# Reshaping a minibinder against TusB, variant by variant

A valine near the end of a helix marks the site on TusB, a subunit of a bacterial sulfurtransferase complex. It offers a small hydrophobic knob between negatively charged aspartates, just before the chain turns into a strand whose edge is open to backbone hydrogen bonds.

The target sequence is: MAMLHIVNKSPFERVAFESCLNHASAGDSILMIEDAAVGAVKNTRFSESIEAALKDKSVYVLSGDLAARGLSEDRIITGVTAVDYAGFVDLTVDNDTTQSWL

The starting minibinder, 92 residues long, is: SEAEEEALIRARRRPILADFIQVLPPGARLRERFAEEGGEEVYIVRLEQEGLTLERSARISDLLNERGFRRFRRRLRAALAEFRAEVRRARQ

A model of the two together, with the target as the first chain:
């Protein structure tokens, strides 16, 4: 009964990403898309929050949105998985509920 | 076979879900479920946002039929476009 959470706003601009992390349950998946992709990068003030989430959740970032922002995959936090659009669809198929955050 | 039908249903769900995620509004919840209605198995997809609900269903037999699948997907895409417009109006 796992849920897919989708965040599209930068954690440096909006609180929705923090709200998602605070409400997600163990075993849930979190996917960063659009501007939220910047939250996947190593060594930022947000990295510790993602590393904590990885302890009991799966964390993903859309590779096209990293590329669109000039961010290479080797700069993302260890444990975060970059997925393409087909992988995004697979995440939706594999979870019976998908929640997008404001 | 049952395995072949399950695989085809999974394959048919992919483009349906792709249509939703391409336009998924912020603050929305998308849920799928299977149920029995009148002795037939049905697929149900539901999208909620801003107190508004879009829900559509198809018999599994229709999803296993190519013409039935294309008809359901077409109608669902139209309903989704109307739903998005409704949500935008509610936000104004």
């Amino acid at each position: 009964m796992a849920m897919l959470h989708i965040v599209n706003k930068s954690p440096f601009e909006r609180v929705a990403f923090e709200s998602c992390l605070n409400h997600a349950s163990a075993g849930d998946s979190i996917l960063m898309i659009e501007d939220a992709a910047v939250g996947a990068v190593k060594n930022t003030r947000f990295s510790e929050s993602i590393e904590a989430a990885l302890k009991d959740k799966s964390v993903y970032v859309l590779s096209g949105d990293l590329a669109a922002r000039g961010l290479s995959e080797d700069r993302i936090i260890t444990g975060v998985t970059a997925v393409d659009y087909a992988g995004f669809v697979d995440l939706t198929v594999d979870n019976d509920t998908t929640q997008s955050w404001l | 076979s049952e395995a072949e039908e399950e695989a085809l249903i999974r394959a048919r769900r992919r483009p349906i879900l792709a249509d939703f995620i391409q336009v998924l509004p912020p603050g929305a919840r998308l849920r799928e479920r299977f149920a029995e209605e009148g002795g037939e198995e049905v697929y149900i997809v539901r999208l909620e946002q801003e107190g508004l609900t879009l829900e559509r269903s198809a018999r599994i037999s229709d999803l296993l039929n190519e013409r039935g699948f294309r008809r359901f997907r077409r109608r669902l895409r139209a309903a989704l476009a109307e739903f998005r417009a409704e949500v935008r109006r509610a936000r104004q």

That valine is target Val93. The binder's first helix lies against it, with Leu17 and Ile21 covering the surrounding hydrophobic surface, while binder Arg10 and Arg14 form salt bridges to target Asp94 and Asp90. A loop then leads into the binder's first strand, which pairs with the target's strand.

All structures here, and every rise or fall in binding, come from computation and have not been checked by experiment. Each variant is made from, and compared with, the best design so far, called the reference.

## 1. p.Leu17Met and p.Arg29Leu

Together, p.Leu17Met and p.Arg29Leu give a better predicted binder, which becomes the reference. In the helix, Met17 keeps leucine's contacts with target Thr92 and Val93. In the strand, Leu29 still rests on target Thr97 but trades arginine's hydrogen bond to Gln99 for packing against it. Binder Arg10 also gains a salt bridge to target Asp90. A closer nonpolar fit may help, though neither mutation can be credited alone.

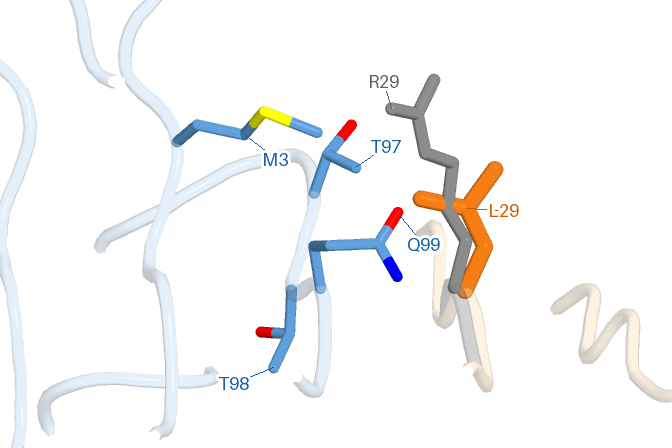
The p.Arg29Leu mutation, with the old side chain in gray, the new one in orange, and target Met3, Thr97, Thr98 and Gln99 in blue. Dashes in these pictures mark polar contacts in a single prediction; the text counts only contacts that most of the models share.

## 2. p.Arg13Val and p.Arg14Phe

Computed binding goes down sharply with p.Arg13Val and p.Arg14Phe, and both are dropped. In the reference helix, Arg13 hydrogen-bonds to the backbone of target Val93, while Arg14 lies on target Val89 and pairs with Asp90. The variant cannot be placed reliably on the target. Neither new side chain can supply those polar bonds, which is a plausible cause.

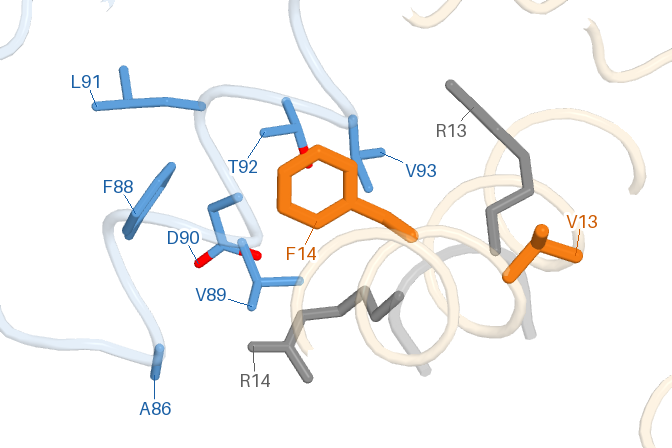
Mutations p.Arg13Val and p.Arg14Phe, laid onto the reference pose near target Val89, Asp90 and Val93.

## 3. p.Leu24Met, p.Ala28Ile and p.Leu30Met

The variant carrying p.Leu24Met, p.Ala28Ile and p.Leu30Met is expected to be a much weaker binder, so the reference stays. Beforehand, loop residues Leu24 and Ala28 meet target Ser100, and strand residue Leu30 pairs its backbone with target Thr98. Afterward, no dependable complex emerges. A bulky isoleucine in place of alanine might crowd the backbone pairing, but the mutations are not tested separately.

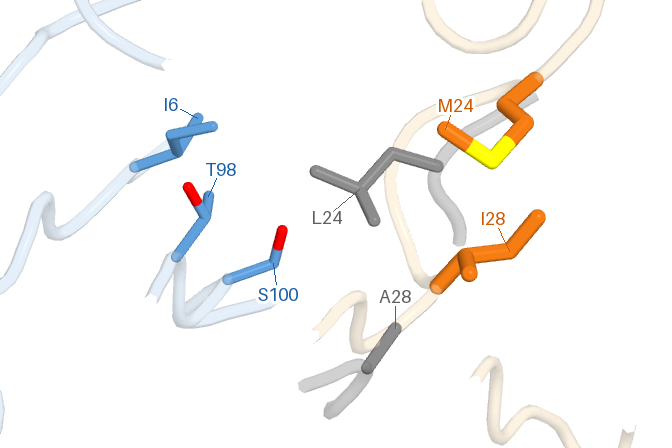
Mutations p.Ala28Ile and p.Leu24Met beside target Ile6, Thr98 and Ser100.

## 4. p.Glu32Phe

On its own, p.Glu32Phe makes a far poorer predicted binder and is discarded. Binder Glu32, in the first strand, shares a backbone hydrogen bond with target Asp96. Phenylalanine could make that bond too, yet the variant's placement becomes uncertain. The large ring may not fit where the chains approach so closely.

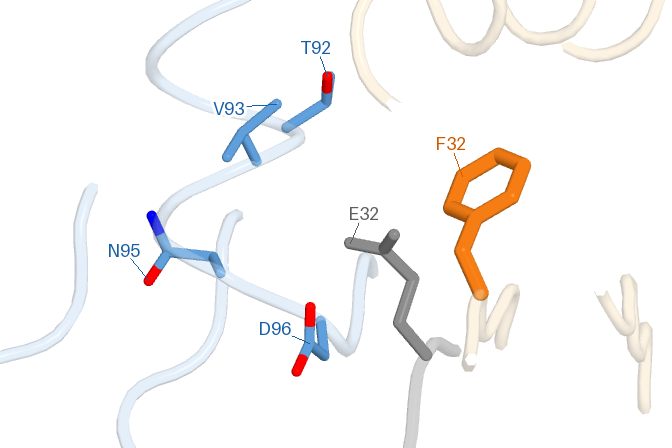
The p.Glu32Phe mutation near target Thr92, Val93, Asn95 and Asp96.

## 5. p.Glu32Thr

With p.Glu32Thr, computed binding goes up, and this variant is the new reference. The backbone bond to target Asp96 is unchanged, so the contacts do not explain the gain. Threonine is compact, favors strands and removes a negative charge near an aspartate. Phenylalanine also removes that charge, which suggests that size or shape matters here.

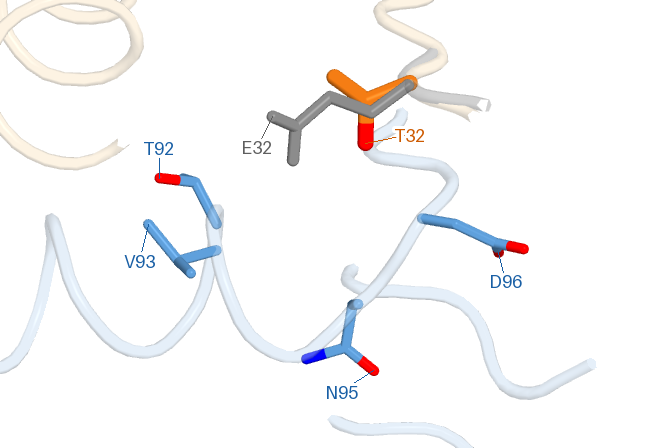
The p.Glu32Thr mutation near target Thr92, Val93, Asn95 and Asp96.

## 6. p.Arg13Lys

The mutation p.Arg13Lys leaves predicted binding about the same and is not adopted in this variant. Arginine's hydrogen bond to the backbone of target Val93 gives way to lysine packing on that residue. Both side chains are long and positive, and this helix position seems to accept either.

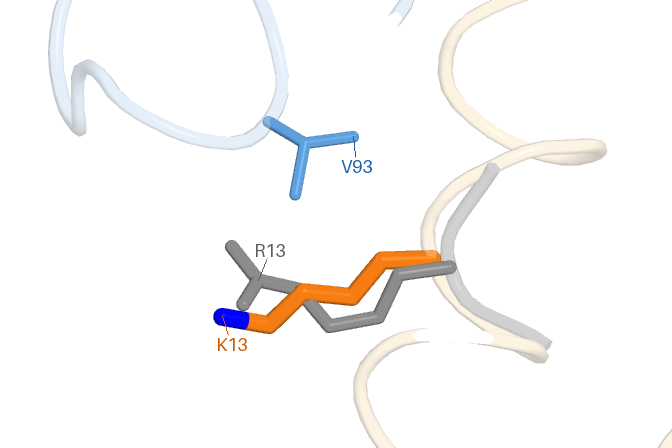
The p.Arg13Lys mutation beside target Val93.

## 7. p.Arg13Lys, p.Leu24Met and p.Arg31Phe

Combining p.Arg13Lys, p.Leu24Met and p.Arg31Phe yields what is expected to be a stronger binder, and all are carried forward. Lys13 both packs against target Val93 and hydrogen-bonds to its backbone. Where Leu24 only grazes target Ile6, Thr98 and Ser100, Met24 settles on Phe88. In the strand, Arg31 lies on target Thr97, whereas Phe31 covers Gln99 and Ser100.

The binder also moves on the target. Its Ala18 reaches target Val89, and the backbones of its Gly27 and Ala28 bond to target Glu34 and Asn8, respectively. In exchange, binder Arg10, Ile21 and Pro25 lose their respective contacts with target Asp90, Thr92 and Ser100. Flexible methionine suits an aromatic neighbor and may support this arrangement, but the gain belongs to the combination.

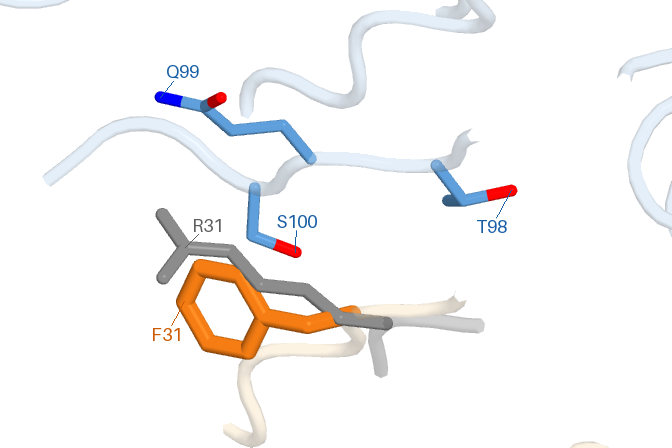
The p.Arg31Phe mutation near target Thr98, Gln99 and Ser100, with the old binder laid onto the new pose.

## 8. p.Pro26Ile

After p.Pro26Ile, computed binding falls steeply, so proline stays. In the binder's loop, Pro26 only brushes target Glu34, while Ile26 packs against target Leu102. The binder shifts, giving up the recently gained contacts of Ala18, Gly27 and Ala28 and recovering the older ones of Arg10, Ile21 and Pro25. Isoleucine may draw the loop toward a hydrophobic partner at the expense of the wider interface.

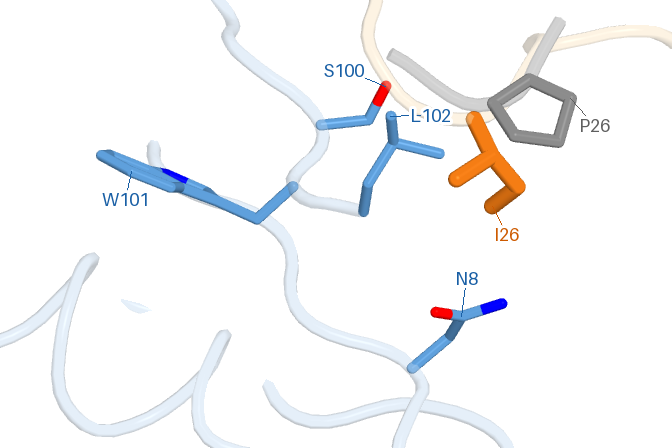
The p.Pro26Ile mutation near target Asn8, Ser100, Trp101 and Leu102, with the old binder laid onto the new pose.

## 9. p.Gln22Ala and p.Pro26Arg

Pairing p.Gln22Ala with p.Pro26Arg gives a comparable predicted binder, and the reference stands. Helix position 22 makes no lasting target contact with either side chain, and Arg26 skims target Glu34 as proline does. Proline's rigid ring therefore appears dispensable, which points to isoleucine itself as the problem in variant 8.

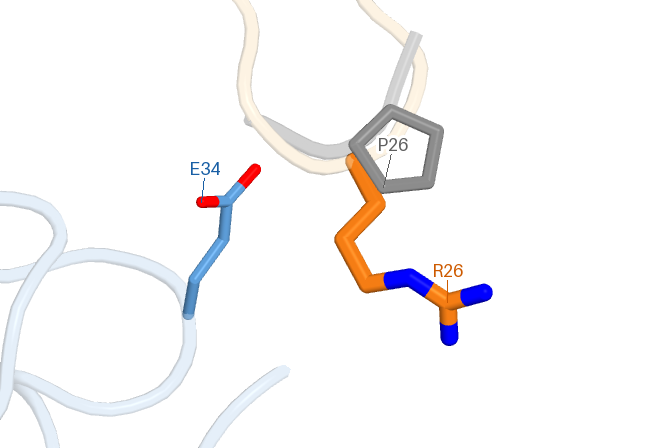
The p.Pro26Arg mutation beside target Glu34.

## 10. p.Pro26Arg and p.Glu55Arg

Computed binding holds level with p.Pro26Arg and p.Glu55Arg, and neither is kept. This time binder Arg26 lies against target Glu34 and forms a salt bridge with Asp65, but it also approaches the target's positive Arg69. Binder Met24 loses target Phe88, while position 55, in the third strand, stays out of the interface. The new attraction may be offset by repulsion and lost packing.

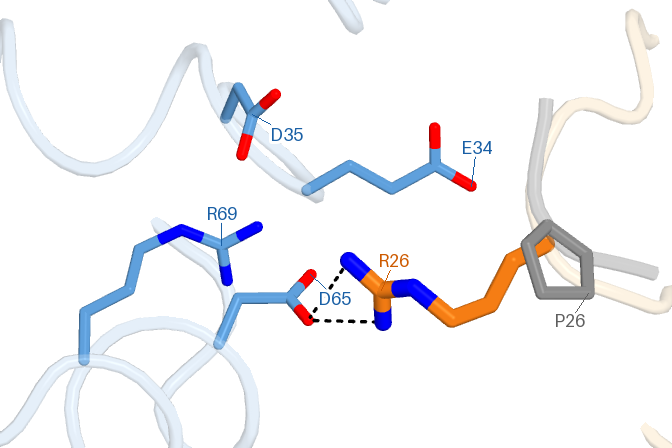
The p.Pro26Arg mutation among target Glu34, Asp35, Asp65 and Arg69.

## 11. p.Arg10Leu, p.Arg14Asn and p.Phe31His

The set p.Arg10Leu, p.Arg14Asn and p.Phe31His produces a much poorer predicted binder and is set aside. It removes the arginines that pair with target Asp94 and Asp90, and makes the ring over target Gln99 and Ser100 smaller and more polar. No trustworthy pose remains to inspect. As in variant 2, loss of positive charge facing the aspartates is a reasonable suspect, though histidine may contribute.

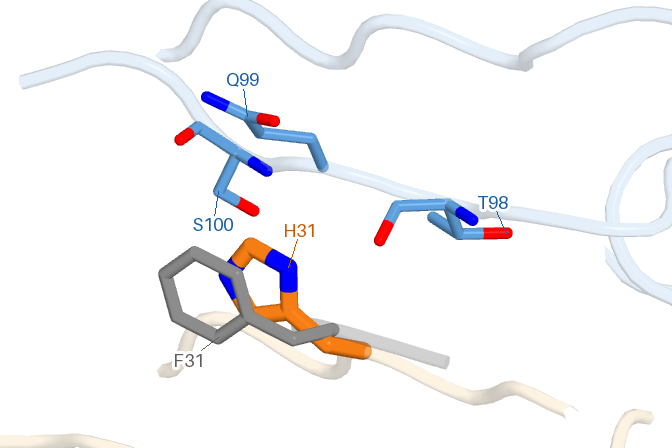
The p.Phe31His mutation, laid onto the reference pose near target Thr98, Gln99 and Ser100.

## 12. p.Lys13Met and p.Leu30Val

With p.Lys13Met and p.Leu30Val, the design is expected to be a far weaker binder, and the reference is retained. There, Lys13 bonds to the backbone of target Val93, while Leu30 packs against target Ile6 and Thr98 and pairs with Ser100. The variant has no convincing bound arrangement. Methionine cannot donate lysine's hydrogen bond, and valine may be too short to replace leucine, so either could be responsible.

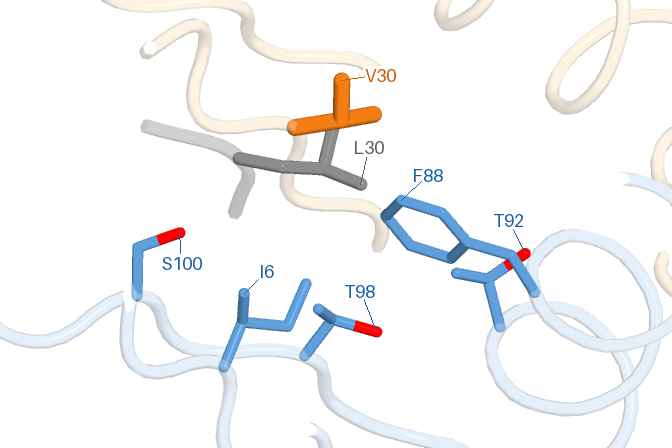
The p.Leu30Val mutation, laid onto the reference pose near target Ile6, Phe88, Thr92, Thr98 and Ser100.

## 13. p.Glu50Arg and p.Asn65Ser

Introducing p.Glu50Arg and p.Asn65Ser makes little difference to computed binding, and neither is retained. Both sit in binder loops without persistent target contacts before or after, which probably explains why even a charge reversal is tolerated.

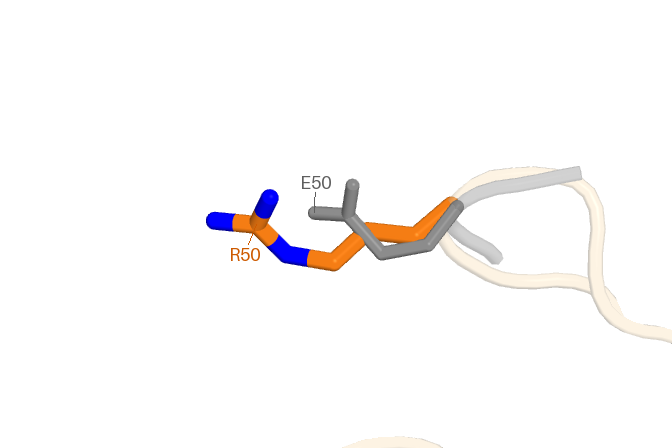
The p.Glu50Arg mutation, with no target residue near enough to draw.

## 14. p.Arg91Gln

The p.Arg91Gln variant is expected to bind about as well as the reference, which it does not replace. The position lies in the binder's third helix, where neither arginine nor glutamine engages the target consistently.

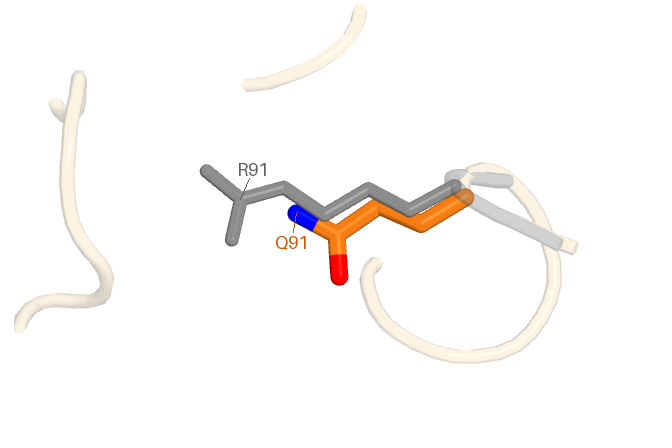
The p.Arg91Gln mutation, with no target residue within drawing range.

## 15. p.Gln22Phe

The single mutation p.Gln22Phe sends computed binding far down and is rejected. Binder Gln22 has no stable target partner, and Phe22 makes only glancing contact with target Tyr85. Yet the pose changes: binder Lys13 loses its hydrogen bond to target Val93, and Ala18 and Met24 leave target Val89 and Phe88. The older contacts of binder Arg10, Ile21 and Pro25 return, as in variant 8. Since alanine is tolerated here in variant 9, the ring's bulk may be what displaces the helix.

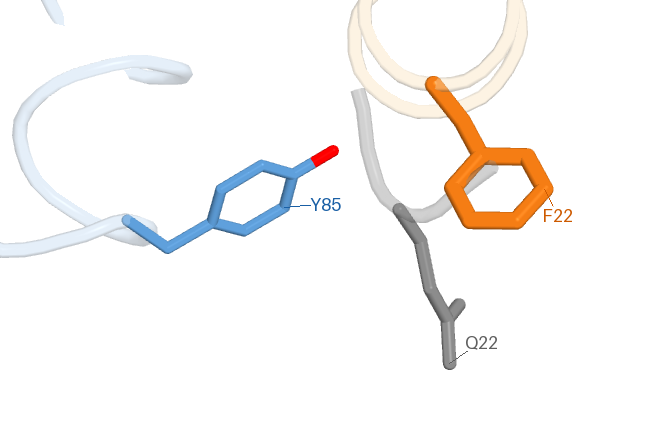
The p.Gln22Phe mutation beside target Tyr85.

## 16. p.Pro15Glu and p.Leu29Ser

Taken together, p.Pro15Glu and p.Leu29Ser give neither a better nor a poorer predicted binder, so the reference continues. Helix position 15 remains without a regular target contact. Leu29 rests on target Ser100 and Leu102, which the smaller serine hardly reaches.

Elsewhere, binder Arg10 gains a salt bridge to target Asp90, and binder Arg14 meets target Val93. The binder loses Lys13's hydrogen bond, along with the packing of Leu30 on target Thr98 and of Phe31 on target Ser100. These changes may roughly cancel.

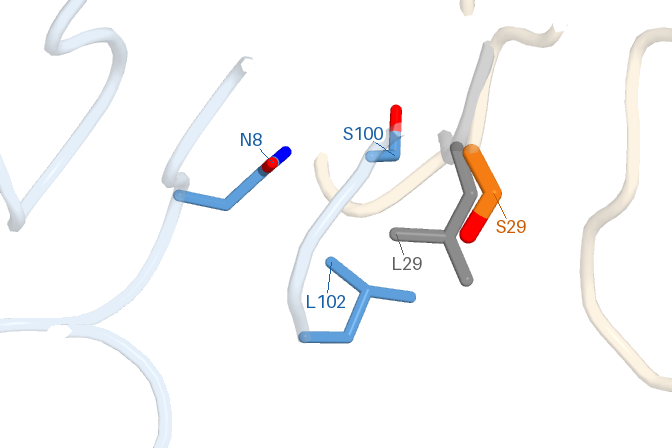
The p.Leu29Ser mutation near target Asn8, Ser100 and Leu102.

## 17. p.Gln22Ala, p.Pro26Arg and p.Glu86Arg

With p.Gln22Ala, p.Pro26Arg and p.Glu86Arg, predicted binding is essentially unchanged, and none is carried forward. Binder Arg26, like proline, only grazes target Glu34, and binder positions 22 and 86 form no sustained contacts. Adding a charge reversal in the third helix to variant 9 thus has no evident effect.

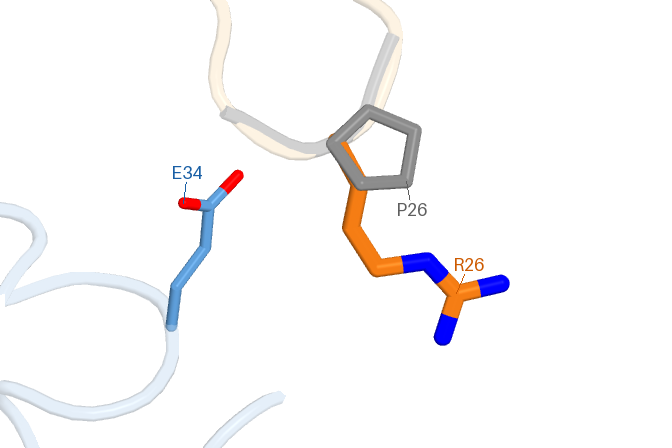
The p.Pro26Arg mutation next to target Glu34.

## 18. p.Glu55Arg

Tested alone, p.Glu55Arg leaves computed binding where it is, and the reference is kept. Neither side chain at this third-strand position holds a target contact. Binder Arg14 picks up packing against target Val93, without apparent benefit.

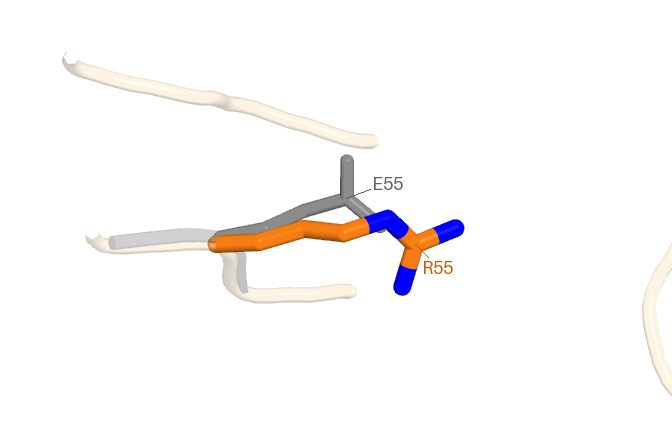
The p.Glu55Arg mutation, with no target residue close enough to show.

## The resulting design

Variant 7 is the best overall and a far better predicted binder than the start. It carries p.Arg13Lys, p.Leu17Met, p.Leu24Met, p.Arg29Leu, p.Arg31Phe and p.Glu32Thr, and its interface is modelled with confidence.

Its sequence is: SEAEEEALIRARKRPIMADFIQVMPPGALLFTRFAEEGGEEVYIVRLEQEGLTLERSARISDLLNERGFRRFRRRLRAALAEFRAEVRRARQ

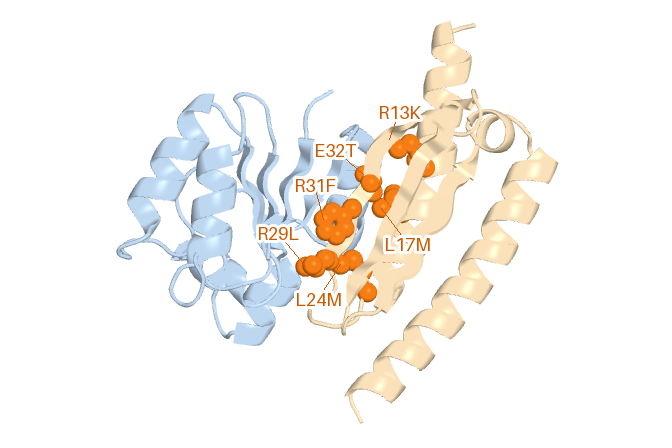
The whole final complex, with the target in pale blue, the binder in pale orange, and side chains that differ from the start as orange spheres.

## What TusB wants from a binder

The predictions favor a helix that combines positive charge with hydrophobic packing. Binder Arg10 and Arg14 pair with target Asp94 and Asp90, and either lysine or arginine at position 13 meets target Val93. Nonpolar Met17, Ala18 and Ile21, followed by Met24 in the loop, cover the target's surface from Val93 back to Tyr85.

They also favor a closely paired strand. In the final pose, binder Leu30 and Thr32 make backbone bonds with target Ser100 and Thr98, two residues along from their starting partners. Hydrophobic Leu29, Leu30 and Phe31 add packing, although position 29 tolerates serine in the one combination tried. Compact threonine is preferred at position 32, and binder Phe34 rests on target Asp96.

The predictions disfavor phenylalanine at binder positions 22 and 32 and isoleucine at 26. Less certainly, because the mutations come in groups, they argue against stripping the helix of its positive charges or replacing Ala28 or Leu30. Charge changes away from the interface bring no computed gain, and a new local contact is best judged by what happens to the rest of the pose.